Student: The binder covers a stretch of strands, with an adjoining helix and loops, on a DUF3303 domain-containing protein from a Flavobacteriaceae bacterium. It is an antibody Fv.

The target is: MESVKMIWDFYGPNAEAIAKHHEKHVGEFAISECLETVTTGTSKIVDGHYMAFMIVPNEQVMHLREILKPHRGQRYFPEN

The starting design is: VH: EVQLVESGGGLVQPGGSLRLSCAASGFTVSDYEMHWVRQAPGQGLEWVAYIFTLFDYASYADSVKGRFTISADTSKNTAYLQMNSLRAEDTAVYYCARLDVYRGSGNYPGAMAYWGQGTLVTVSS VL: DIQMTQSPSSLSASVGDRVTITCRASQSISSLVAWYQQKPGKAPKLLIYSNSNLQSGVPSRFSGSRSGTDFTLTISSLQPEDFATYYCQQEYGGGSGYTFGQGTKVEIK

The predicted pose of the binder on its target:
């Protein structure tokens, strides 16, 4: 399935906590909207920079981008 | 094979307009951030703009905001840079580049692993 | 916007020398830097991405590191084919785009 990673970037000493909180928010949104094909998570980029993300199918990107207002998106390529 | 071929450069007077094309092959333009990077004669590299079509997002350097517009036509697998209100300082070789994305479960961001050979824009009276 | 300042702007070195090029970000939020090599008349070539990861096909004498807002490219044993101009680039700056440093020209004695 072709997918896009929608990304929110957080910086500073509280970046990890804020990213995890945001992940929880978008995860709860996905459950409430019955979005069965999305995945959420967080990643540490470096000390003081974390992201939260939601991986969504291509056909849902424009709708979810407008609602959730991610900072950016990238094409998602699964691990093989 | 991934290939990027820029075209559309030429001589244009100040205040004029020009549209550059970046024809892509070996991948789908909408799947990646497509970037324009320029290099004035004898000078360093300057990032200009990017577009990520699947996300309907474009971003510009401050030096070109309001004057340049990046776009893509997925049916032609081509990215474009519309340059308006050109100035002498816009004289440069313009490169198209594809940003590579690293690993699905892990880390990003990506870097520009694939580049075209560039097209020269000269803005002169 | 984030500025990337490279030093030195140029250097001369002998084959076999260890060469170090430094790039400094103007703000502490700059996190990840890529390094490129460019030879006259050619497009840039990616060497290092995300501070320290070697691009496929790049010799292991190239390495990169980060300390705070200072990013370093090292060539452990300079080879004749390494004379070129080197650029650092911020990979993503939270709206500032993908800013390049001004370049470092490496000349072989």
């Amino acid at each position: 399935m072709e997918s896009v990673k929608m990304i929110w970037d957080f910086y500073g000493p509280n970046a990890e906590a804020i990213a995890k909180h945001h992940e929880k928010h978008v995860g709860e949104f996905a459950i409430s909207e019955c979005l069965e094909t999305v995945t959420t998570g967080t990643s540490k980029i470096v000390d003081g920079h974390y992201m939260a993300f939601m991986i969504v199918p291509n056909e849902q990107v424009m709708h979810l981008r407008e609602i959730l207002k991610p900072h950016r998106g990238q094409r998602y390529f699964p691990e093989n | 094979e991934v290939q990027l071929v820029e075209s559309g450069g030429g001589l244009v007077q100040p205040g004029g307009s020009l549209r550059l094309s970046c024809a892509a092959s070996g991948f789908t333009v909408s799947d990646y951030e497509m970037h324009w990077v320029r290099q004035a004669p004898g000078q360093g590299l300057e990032w200009v703009a990017y577009i990520f079509t699947l996300f309907d997002y474009a971003s510009y350097a401050d030096s070109v905001k309001g004057r340049f517009t990046i776009s893509a036509d997925t049916s032609k697998n081509t990215a474009y840079l519309q340059m308006n209100s050109l100035r002498a300082e816009d004289t440069a070789v313009y490169y198209c580049a594809r940003l590579d994305v690293y690993r699905g479960s892990g880390n990003y961001p990506g870097a520009m692993a694939y580049w075209g050979q560039g097209t020269l824009v000269t803005v002169s009276s | 916007d984030i500025q990337m300042t490279q030093s030195p702007s140029s250097l001369s070195a002998s084959v076999g020398d260890r060469v170090t090029i430094t790039c400094r970000a103007s703000q502490s939020i700059s996190s990840l830097v890529a390094w490129y090599q460019q030879k006259p008349g050619k497009a840039p070539k990616l060497l290092i991405y995300s501070n320290s990861n070697l691009q496929s096909g790049v010799p292991s004498r190239f390495s990169g590191s980060r300390s705070g807002t200072d990013f370093t490219l090292t060539i452990s044993s300079l080879q004749p084919e390494d004379f070129a101009t080197y650029y650092c680039q911020q990979e993503y700056g939270g709206g500032s785009g993908y800013t390049f440093g001004q370049g470092t020209k490496v000349e072989i004695k």

Tutor: All structures and outcomes here are computed predictions, untested by experiment. H: and L: mark the binder's heavy and light chains, each numbered sequentially, and target residues have no prefix. Each mutant is compared with the template, the best design so far.

Student: The first mutant has L to R at position H:54, F to Y at H:55 and I to T at L:29. H:L54 touches V4, H:F55 lies among V61, R65, P70, R72 and G73, and L:I29 meets Y11. Does it attach better?

Tutor: No, it is predicted to attach far less well. It has no reliable pose, so contacts cannot explain why, though all three substitutions add polarity where nonpolar side chains pack.

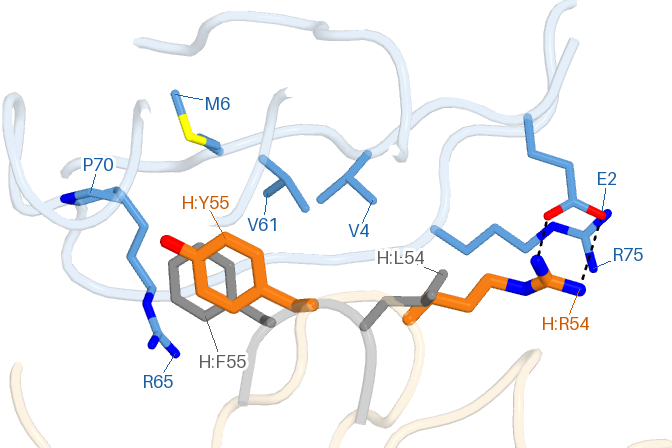
F to Y at H:55 and L to R at H:54 near V4, V61 and R65, with old side chains gray, new ones orange and target residues blue. In every panel, a dashed line is a polar contact in that particular model; the text follows the consensus of the predictions, so the two can differ.

Student: Is binding lower or higher with L to W at position H:54, V to N at H:101 and Y to D at L:92? The first touches V4, the second Q74, the third D9 and R72.

Tutor: Much lower, as modelled, again without a trustworthy pose. Tryptophan may be too bulky beside V4, but its effect is not isolated.

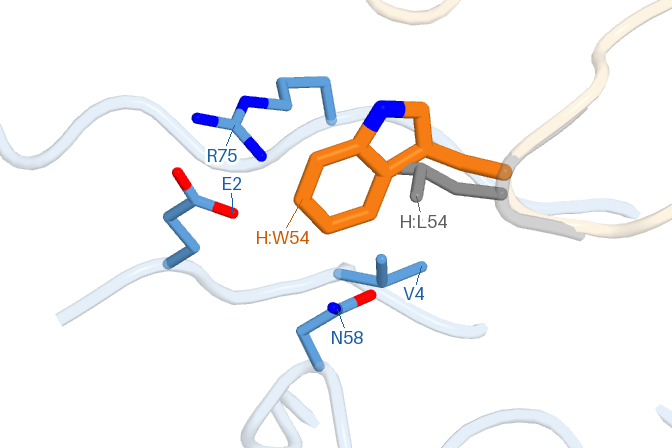
L to W at H:54, near V4, N58 and R75.

Student: Take F to L at position H:55, in the site around R65, with Y to F at H:102 and S to R at L:96, both without stable contacts. Would this bind less well?

Tutor: No, it is predicted to bind better, and becomes the template. H:L55 packs against M6, R65 and R72 and keeps the backbone hydrogen bond to R65. Leucine may fit the arginines' nonpolar stems better. The other two still make no lasting contact, but could contribute.

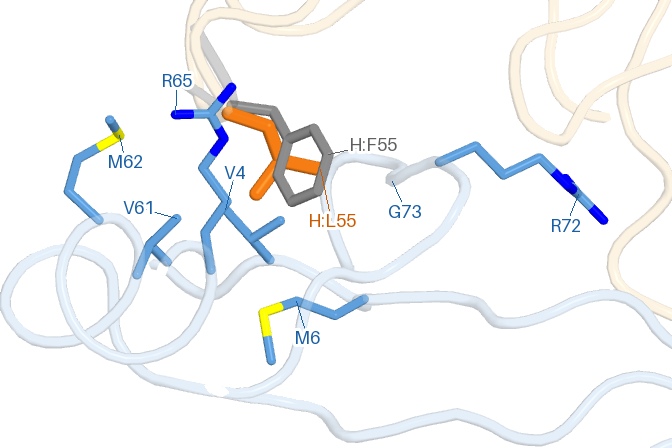
F to L at H:55, near M6, R65 and R72.

Student: Is complex formation favoured by L to Y at position H:54 and N to Y at H:107? H:L54 touches V4, while H:N107 meets M51 and hydrogen-bonds to K5.

Tutor: It is strongly disfavoured in the prediction. H:Y54 hydrogen-bonds to E2 and R75, and H:Y107 reaches I45, M51 and R72 but loses K5. These added contacts leave the drop unexplained.

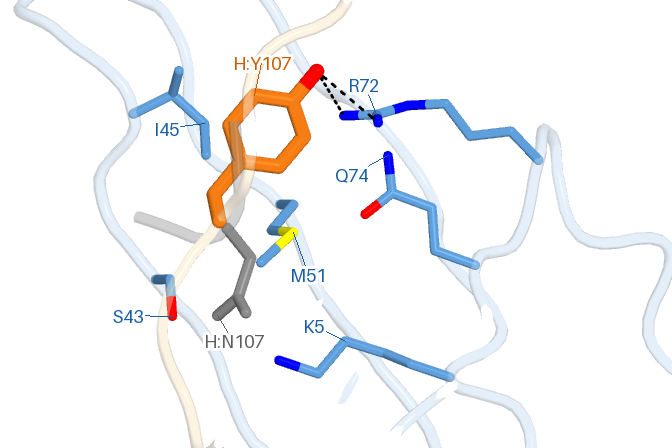
N to Y at H:107, near K5, I45, M51 and R72.

Student: Next come R to F at position H:103, G to V at H:106 and G to E at L:93. H:R103 rests on F77, H:G106 grazes S43, K44, I45 and M51, and L:G93 has no regular partner. Does attachment improve?

Tutor: No, predicted attachment is far weaker, with no dependable pose. Valine might restrict the CDR-H3 backbone, but that is a guess.

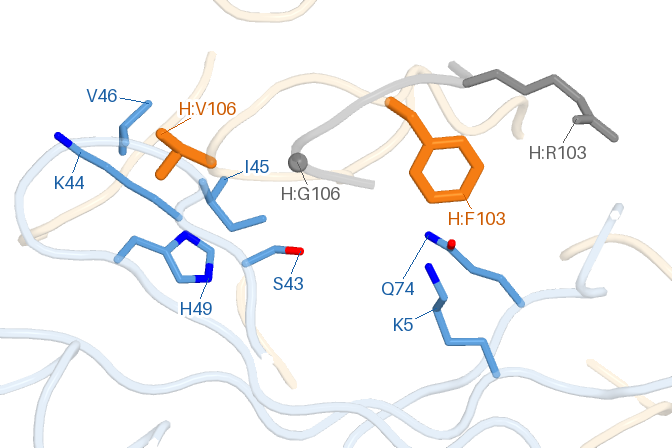
R to F at H:103 and G to V at H:106, laid onto the template's pose, with S43, K44 and I45.

Student: Is binding lower or higher after F to Y at position H:52 and Y to L at L:92? H:F52 sits against V4, G73 and Q74, while L:Y92 now only brushes Y11.

Tutor: Far lower, by prediction. H:Y52 gains a hydrogen bond to the R75 backbone but loses V4, and L:L92 skims Y11 and H49. The added hydroxyl may displace the ring.

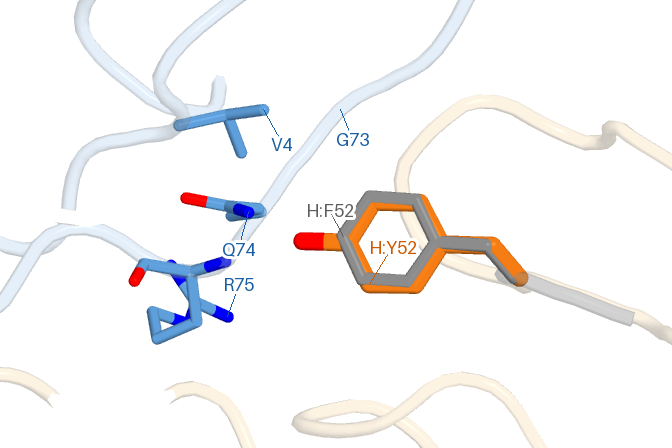
F to Y at H:52, near V4, G73, Q74 and R75.

Student: From those same starting contacts, would F to Y at position H:52 with Y to A at L:92 bind less well than the template?

Tutor: Yes, much less well in the model. H:Y52 makes the same trade, and L:A92 holds nothing steadily. Suspicion falls on the shared tyrosine, although both mutants also remove L:Y92.

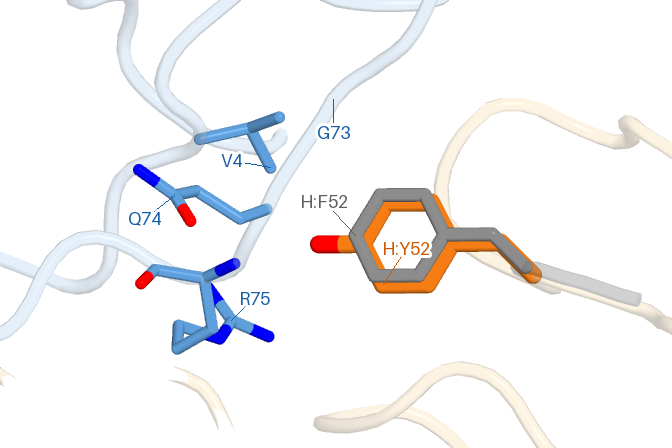
F to Y at H:52, with V4 and the stretch from G73 to R75.

Student: Do D to R at position H:100 and S to Y at L:30 favour the complex? H:D100 has no stable contact, and L:S30 hydrogen-bonds to the D47 backbone.

Tutor: They are predicted to favour it, and both enter the template. L:Y30 lies against Y11, G12, G48 and H49, with a backbone hydrogen bond to H49. Those glycines probably leave room for a flat ring. H:R100 stays unengaged but might influence its loop, where H:R103 and H:G104 gain bonds to the backbones of P78 and F77.

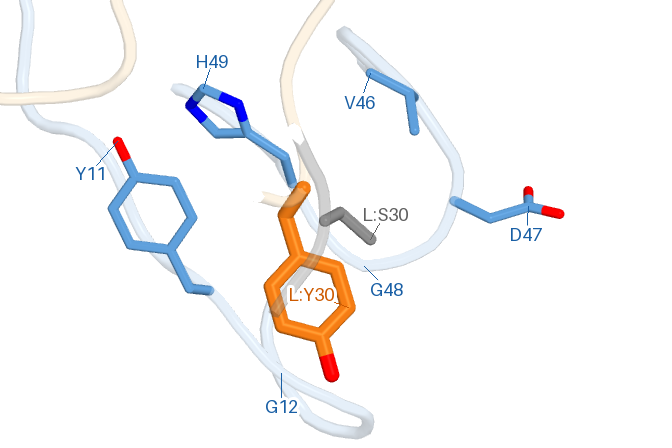
S to Y at L:30, near Y11, G12, G48 and H49.

Student: Consider L to A at position H:55, Y to S at H:57 and G to E at H:106. H:L55 touches V61, R65, R72 and G73, H:Y57 covers R65 and P70 to R72, and the H:G106 backbone bonds to K5. Does this attach better?

Tutor: No, it is expected to attach far less well. H:A55 keeps only its backbone bond to R65, H:S57 grazes R72, and H:E106 loses K5. The two smaller side chains probably leave the site around R65 underfilled.

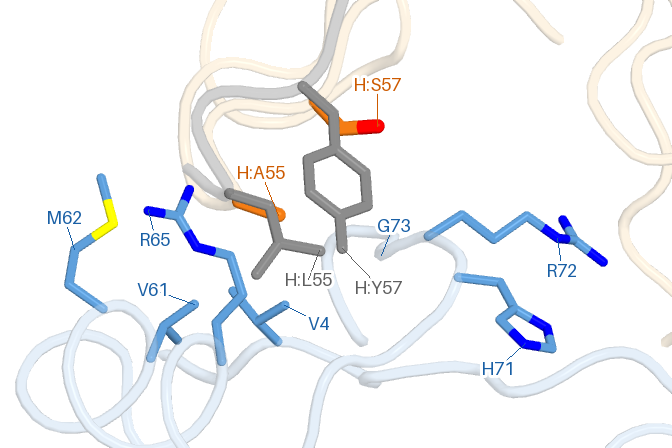
L to A at H:55 and Y to S at H:57, near V61, R65 and R72.

Student: Suppose Y to S at position H:57 comes with R to D at H:103 and N to D at H:107. Besides packing, H:Y57 bonds to the P70 backbone. H:R103 contacts F77, P78 and N80, and H:N107 contacts I45 and R72. Is binding lower or higher?

Tutor: Computed binding is much lower. H:S57 disengages and H:D103 merely brushes N80. H:D107 forms a salt bridge with K5, which apparently cannot repay those losses.

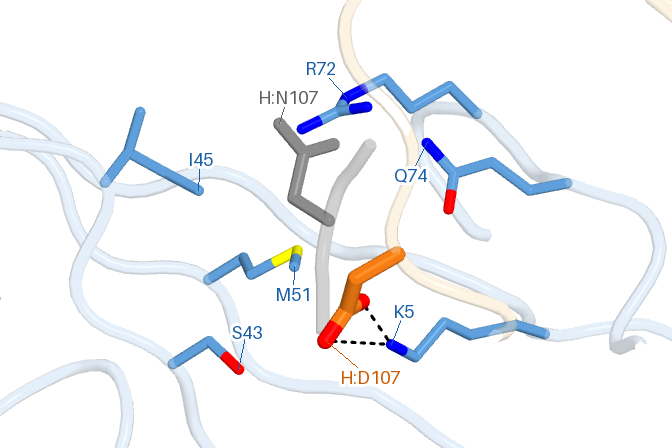
N to D at H:107, near K5, I45 and R72.

Student: Would G to V at position H:104 with S to E at H:105 bind less well? Both old backbones bond to K5, H:G104 also bonds to the F77 backbone, and H:S105 touches F53.

Tutor: Yes, far less well, the model suggests. H:V104 just reaches E79, and H:E105 has no steady partner. This turn probably needs small residues to bring its backbone close.

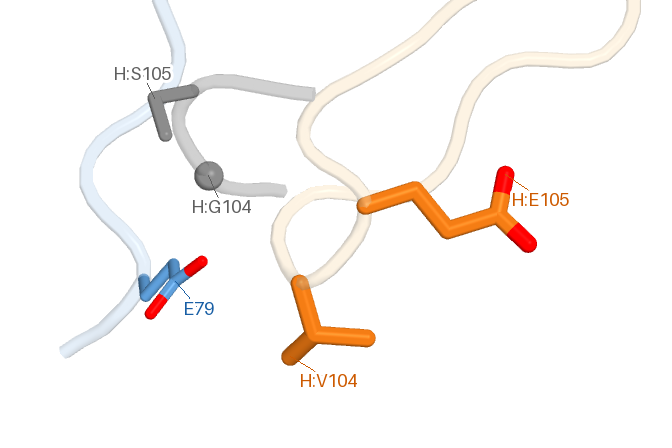
G to V at H:104 and S to E at H:105 near E79, with the template laid onto the new pose.

Student: What about L to V at position H:55, Y to W at H:57 and Y to K at L:92? All three touch R72, and the first two also pack against R65. Is the complex favoured?

Tutor: It is predicted to be heavily disfavoured. H:V55 shifts toward V4 and M62, and L:K92 loses R72. H:W57 still packs but lacks the bond to the P70 backbone, so the tyrosine hydroxyl may matter.

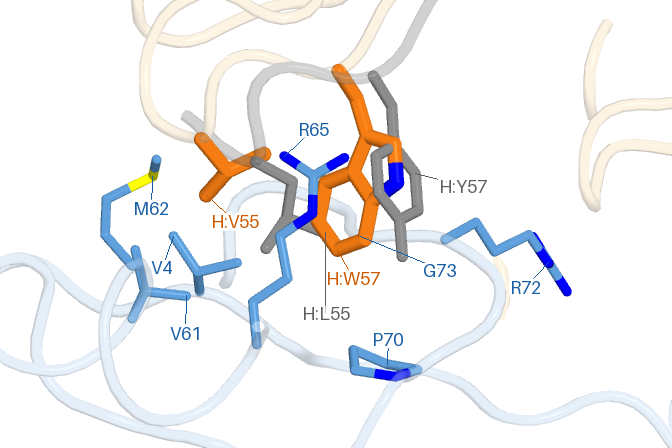
Y to W at H:57 and L to V at H:55, near M62, R65 and P70.

Student: Now take G to S at position H:106, N to D at H:107 and Y to G at L:92. H:G106 bonds to K5, H:N107 contacts I45 and R72, and L:Y92 leans on R72. Does the binder attach better?

Tutor: Yes, predicted attachment improves, making this the template. H:S106 hydrogen-bonds to S43, the H:D107 backbone bonds to K5, and L:G92 is unengaged. H:E33 gains a salt bridge with R72, and H:F102 settles against Q74 and F77. Releasing R72 may let it pair with the glutamate, though no single substitution can take the credit.

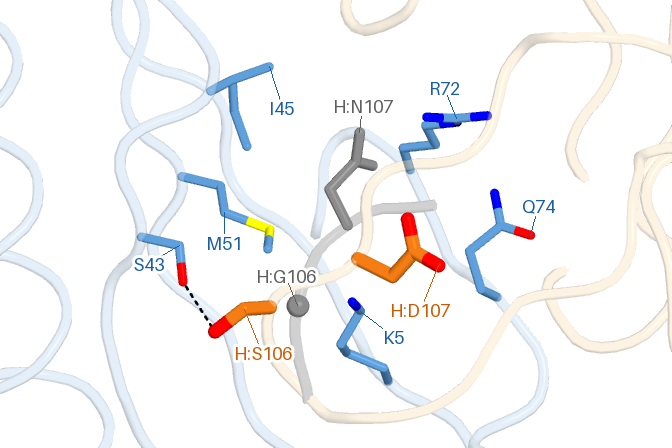
G to S at H:106 and N to D at H:107, near K5, S43 and R72.

Student: Does binding fall or rise with F to W at position H:102, Y to R at H:108 and Y to G at L:98? H:F102 touches Q74 and F77, H:Y108 lies among I7, I45, H49 and M51 and bonds to D9, and L:Y98 grazes R72.

Tutor: It falls in the prediction. H:W102 and H:R108 make only glancing contacts, L:G98 makes no stable one, and the H:E33 salt bridge goes. Arginine probably suits the largely nonpolar patch around I45 poorly.

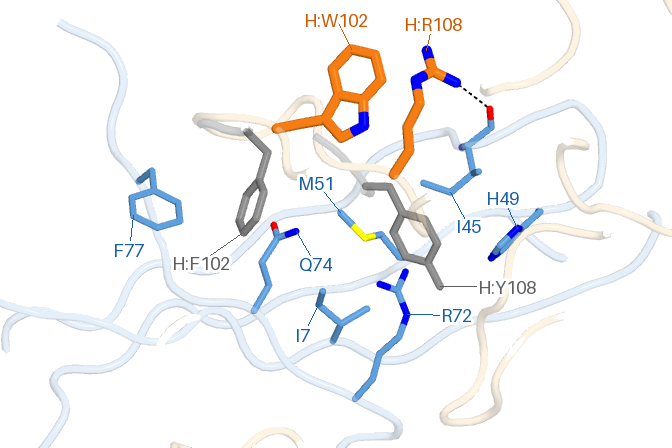
Y to R at H:108 and F to W at H:102, with I7, I45, M51 and F77.

Student: Would L to K at position H:99, R to L at H:103 and S to N at H:105 weaken binding? H:L99 brushes R72, H:R103 holds F77, P78 and N80, and H:S105 contacts K5 and F53.

Tutor: Yes, modelled binding is far weaker. H:K99 finds no partner, H:L103 only skims F77, and H:N105 bonds to E79 instead. Leucine cannot replace arginine's side-chain hydrogen bonding, which may loosen the loop.

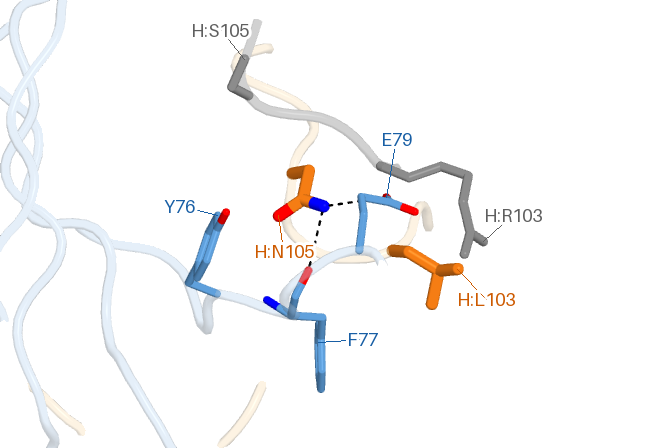
S to N at H:105 and R to L at H:103 near F77 and E79, with the template laid onto the new pose.

Student: Is the complex favoured or disfavoured by G to N at position H:104 and Y to L at L:30? H:G104 pairs with the F77 backbone, and L:Y30 contacts Y11, G12, G48 and H49.

Tutor: Strongly disfavoured, as computed. H:N104 loses that backbone bond, and L:L30 only grazes V46. Two separate anchors seem to slip together.

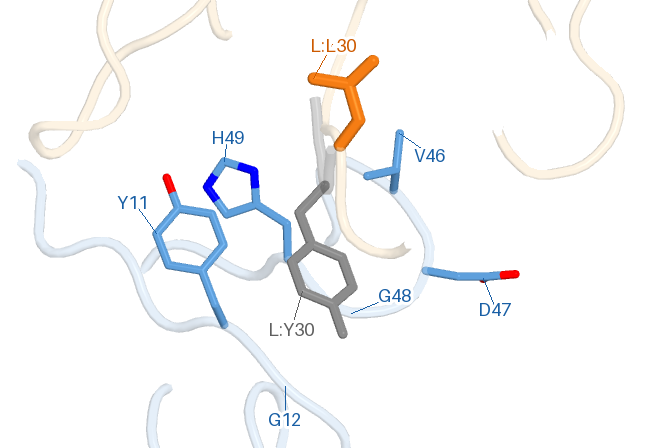
Y to L at L:30, near Y11, V46 and H49.

Student: Does attachment improve with F to H at position H:52, F to S at H:102 and P to E at H:109? All three touch Q74. H:F52 also meets V4 and G73, H:F102 meets F77, and the H:P109 backbone bonds to R72.

Tutor: No, it is predicted to be far poorer. All three replacements make only faint contact, and the H:E33 salt bridge disappears. The surface around Q74 appears to prefer nonpolar rings.

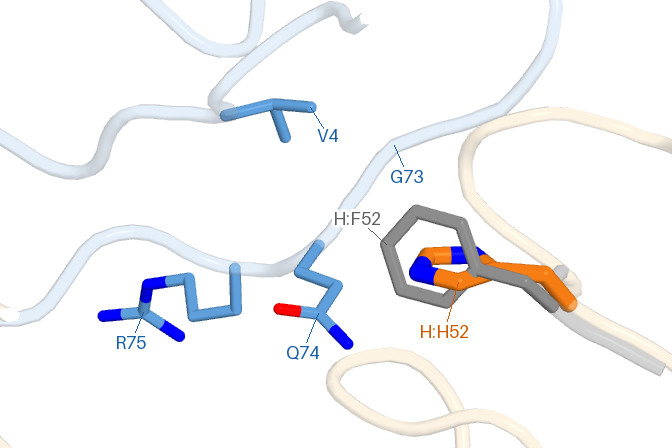
F to H at H:52, near V4, G73 and Q74.

Student: Which design comes out best overall?

Tutor: The template carrying H:L55, H:R100, H:F102, H:S106, H:D107, L:Y30, L:G92 and L:R96. It is predicted to bind far better than the start, with a confidently modelled interface.

Its sequence is: VH: EVQLVESGGGLVQPGGSLRLSCAASGFTVSDYEMHWVRQAPGQGLEWVAYIFTLLDYASYADSVKGRFTISADTSKNTAYLQMNSLRAEDTAVYYCARLRVFRGSSDYPGAMAYWGQGTLVTVSS VL: DIQMTQSPSSLSASVGDRVTITCRASQSIYSLVAWYQQKPGKAPKLLIYSNSNLQSGVPSRFSGSRSGTDFTLTISSLQPEDFATYYCQQEGGGGRGYTFGQGTKVEIK

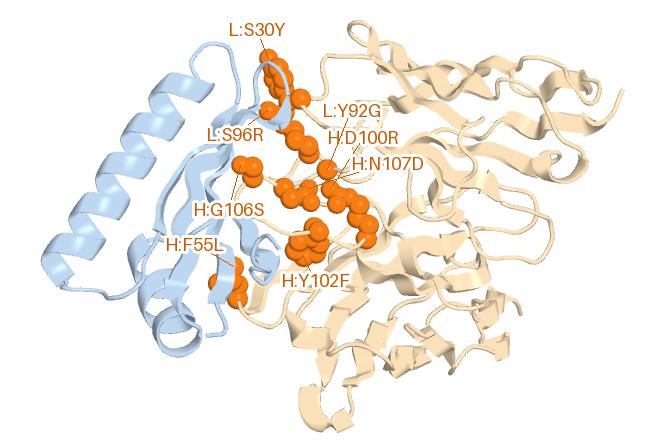
The whole final complex, with the target pale blue, the binder pale orange and side chains that differ from the start as orange spheres.

Student: So what does this target want from a binder?

Tutor: The substitutions come in groups, so preferences at single positions are inferences. In CDR-H2, the predictions favour phenylalanine at H:52 and leucine at H:54 against V4, leucine at H:55 against V61 and R65, and tyrosine at H:57 reaching the P70 backbone. Acidic H:D31 and H:E33 pair with R75 and R72.

In CDR-H3, they favour phenylalanine at H:102 and proline at H:109 over Q74, arginine at H:103 along F77 to N80, and tyrosine at H:108 beside I45 and D9. Between them, compact H:G104, H:S105, H:S106 and H:D107 hydrogen-bond to F77, K5 and S43. On the light chain, they favour tyrosine at L:30 beside Y11.

They argue against adding bulk at H:54, H:104 or H:105, shrinking H:Y57, replacing H:R103, and trading well-packed rings for more polar side chains, even when a new hydrogen bond appears.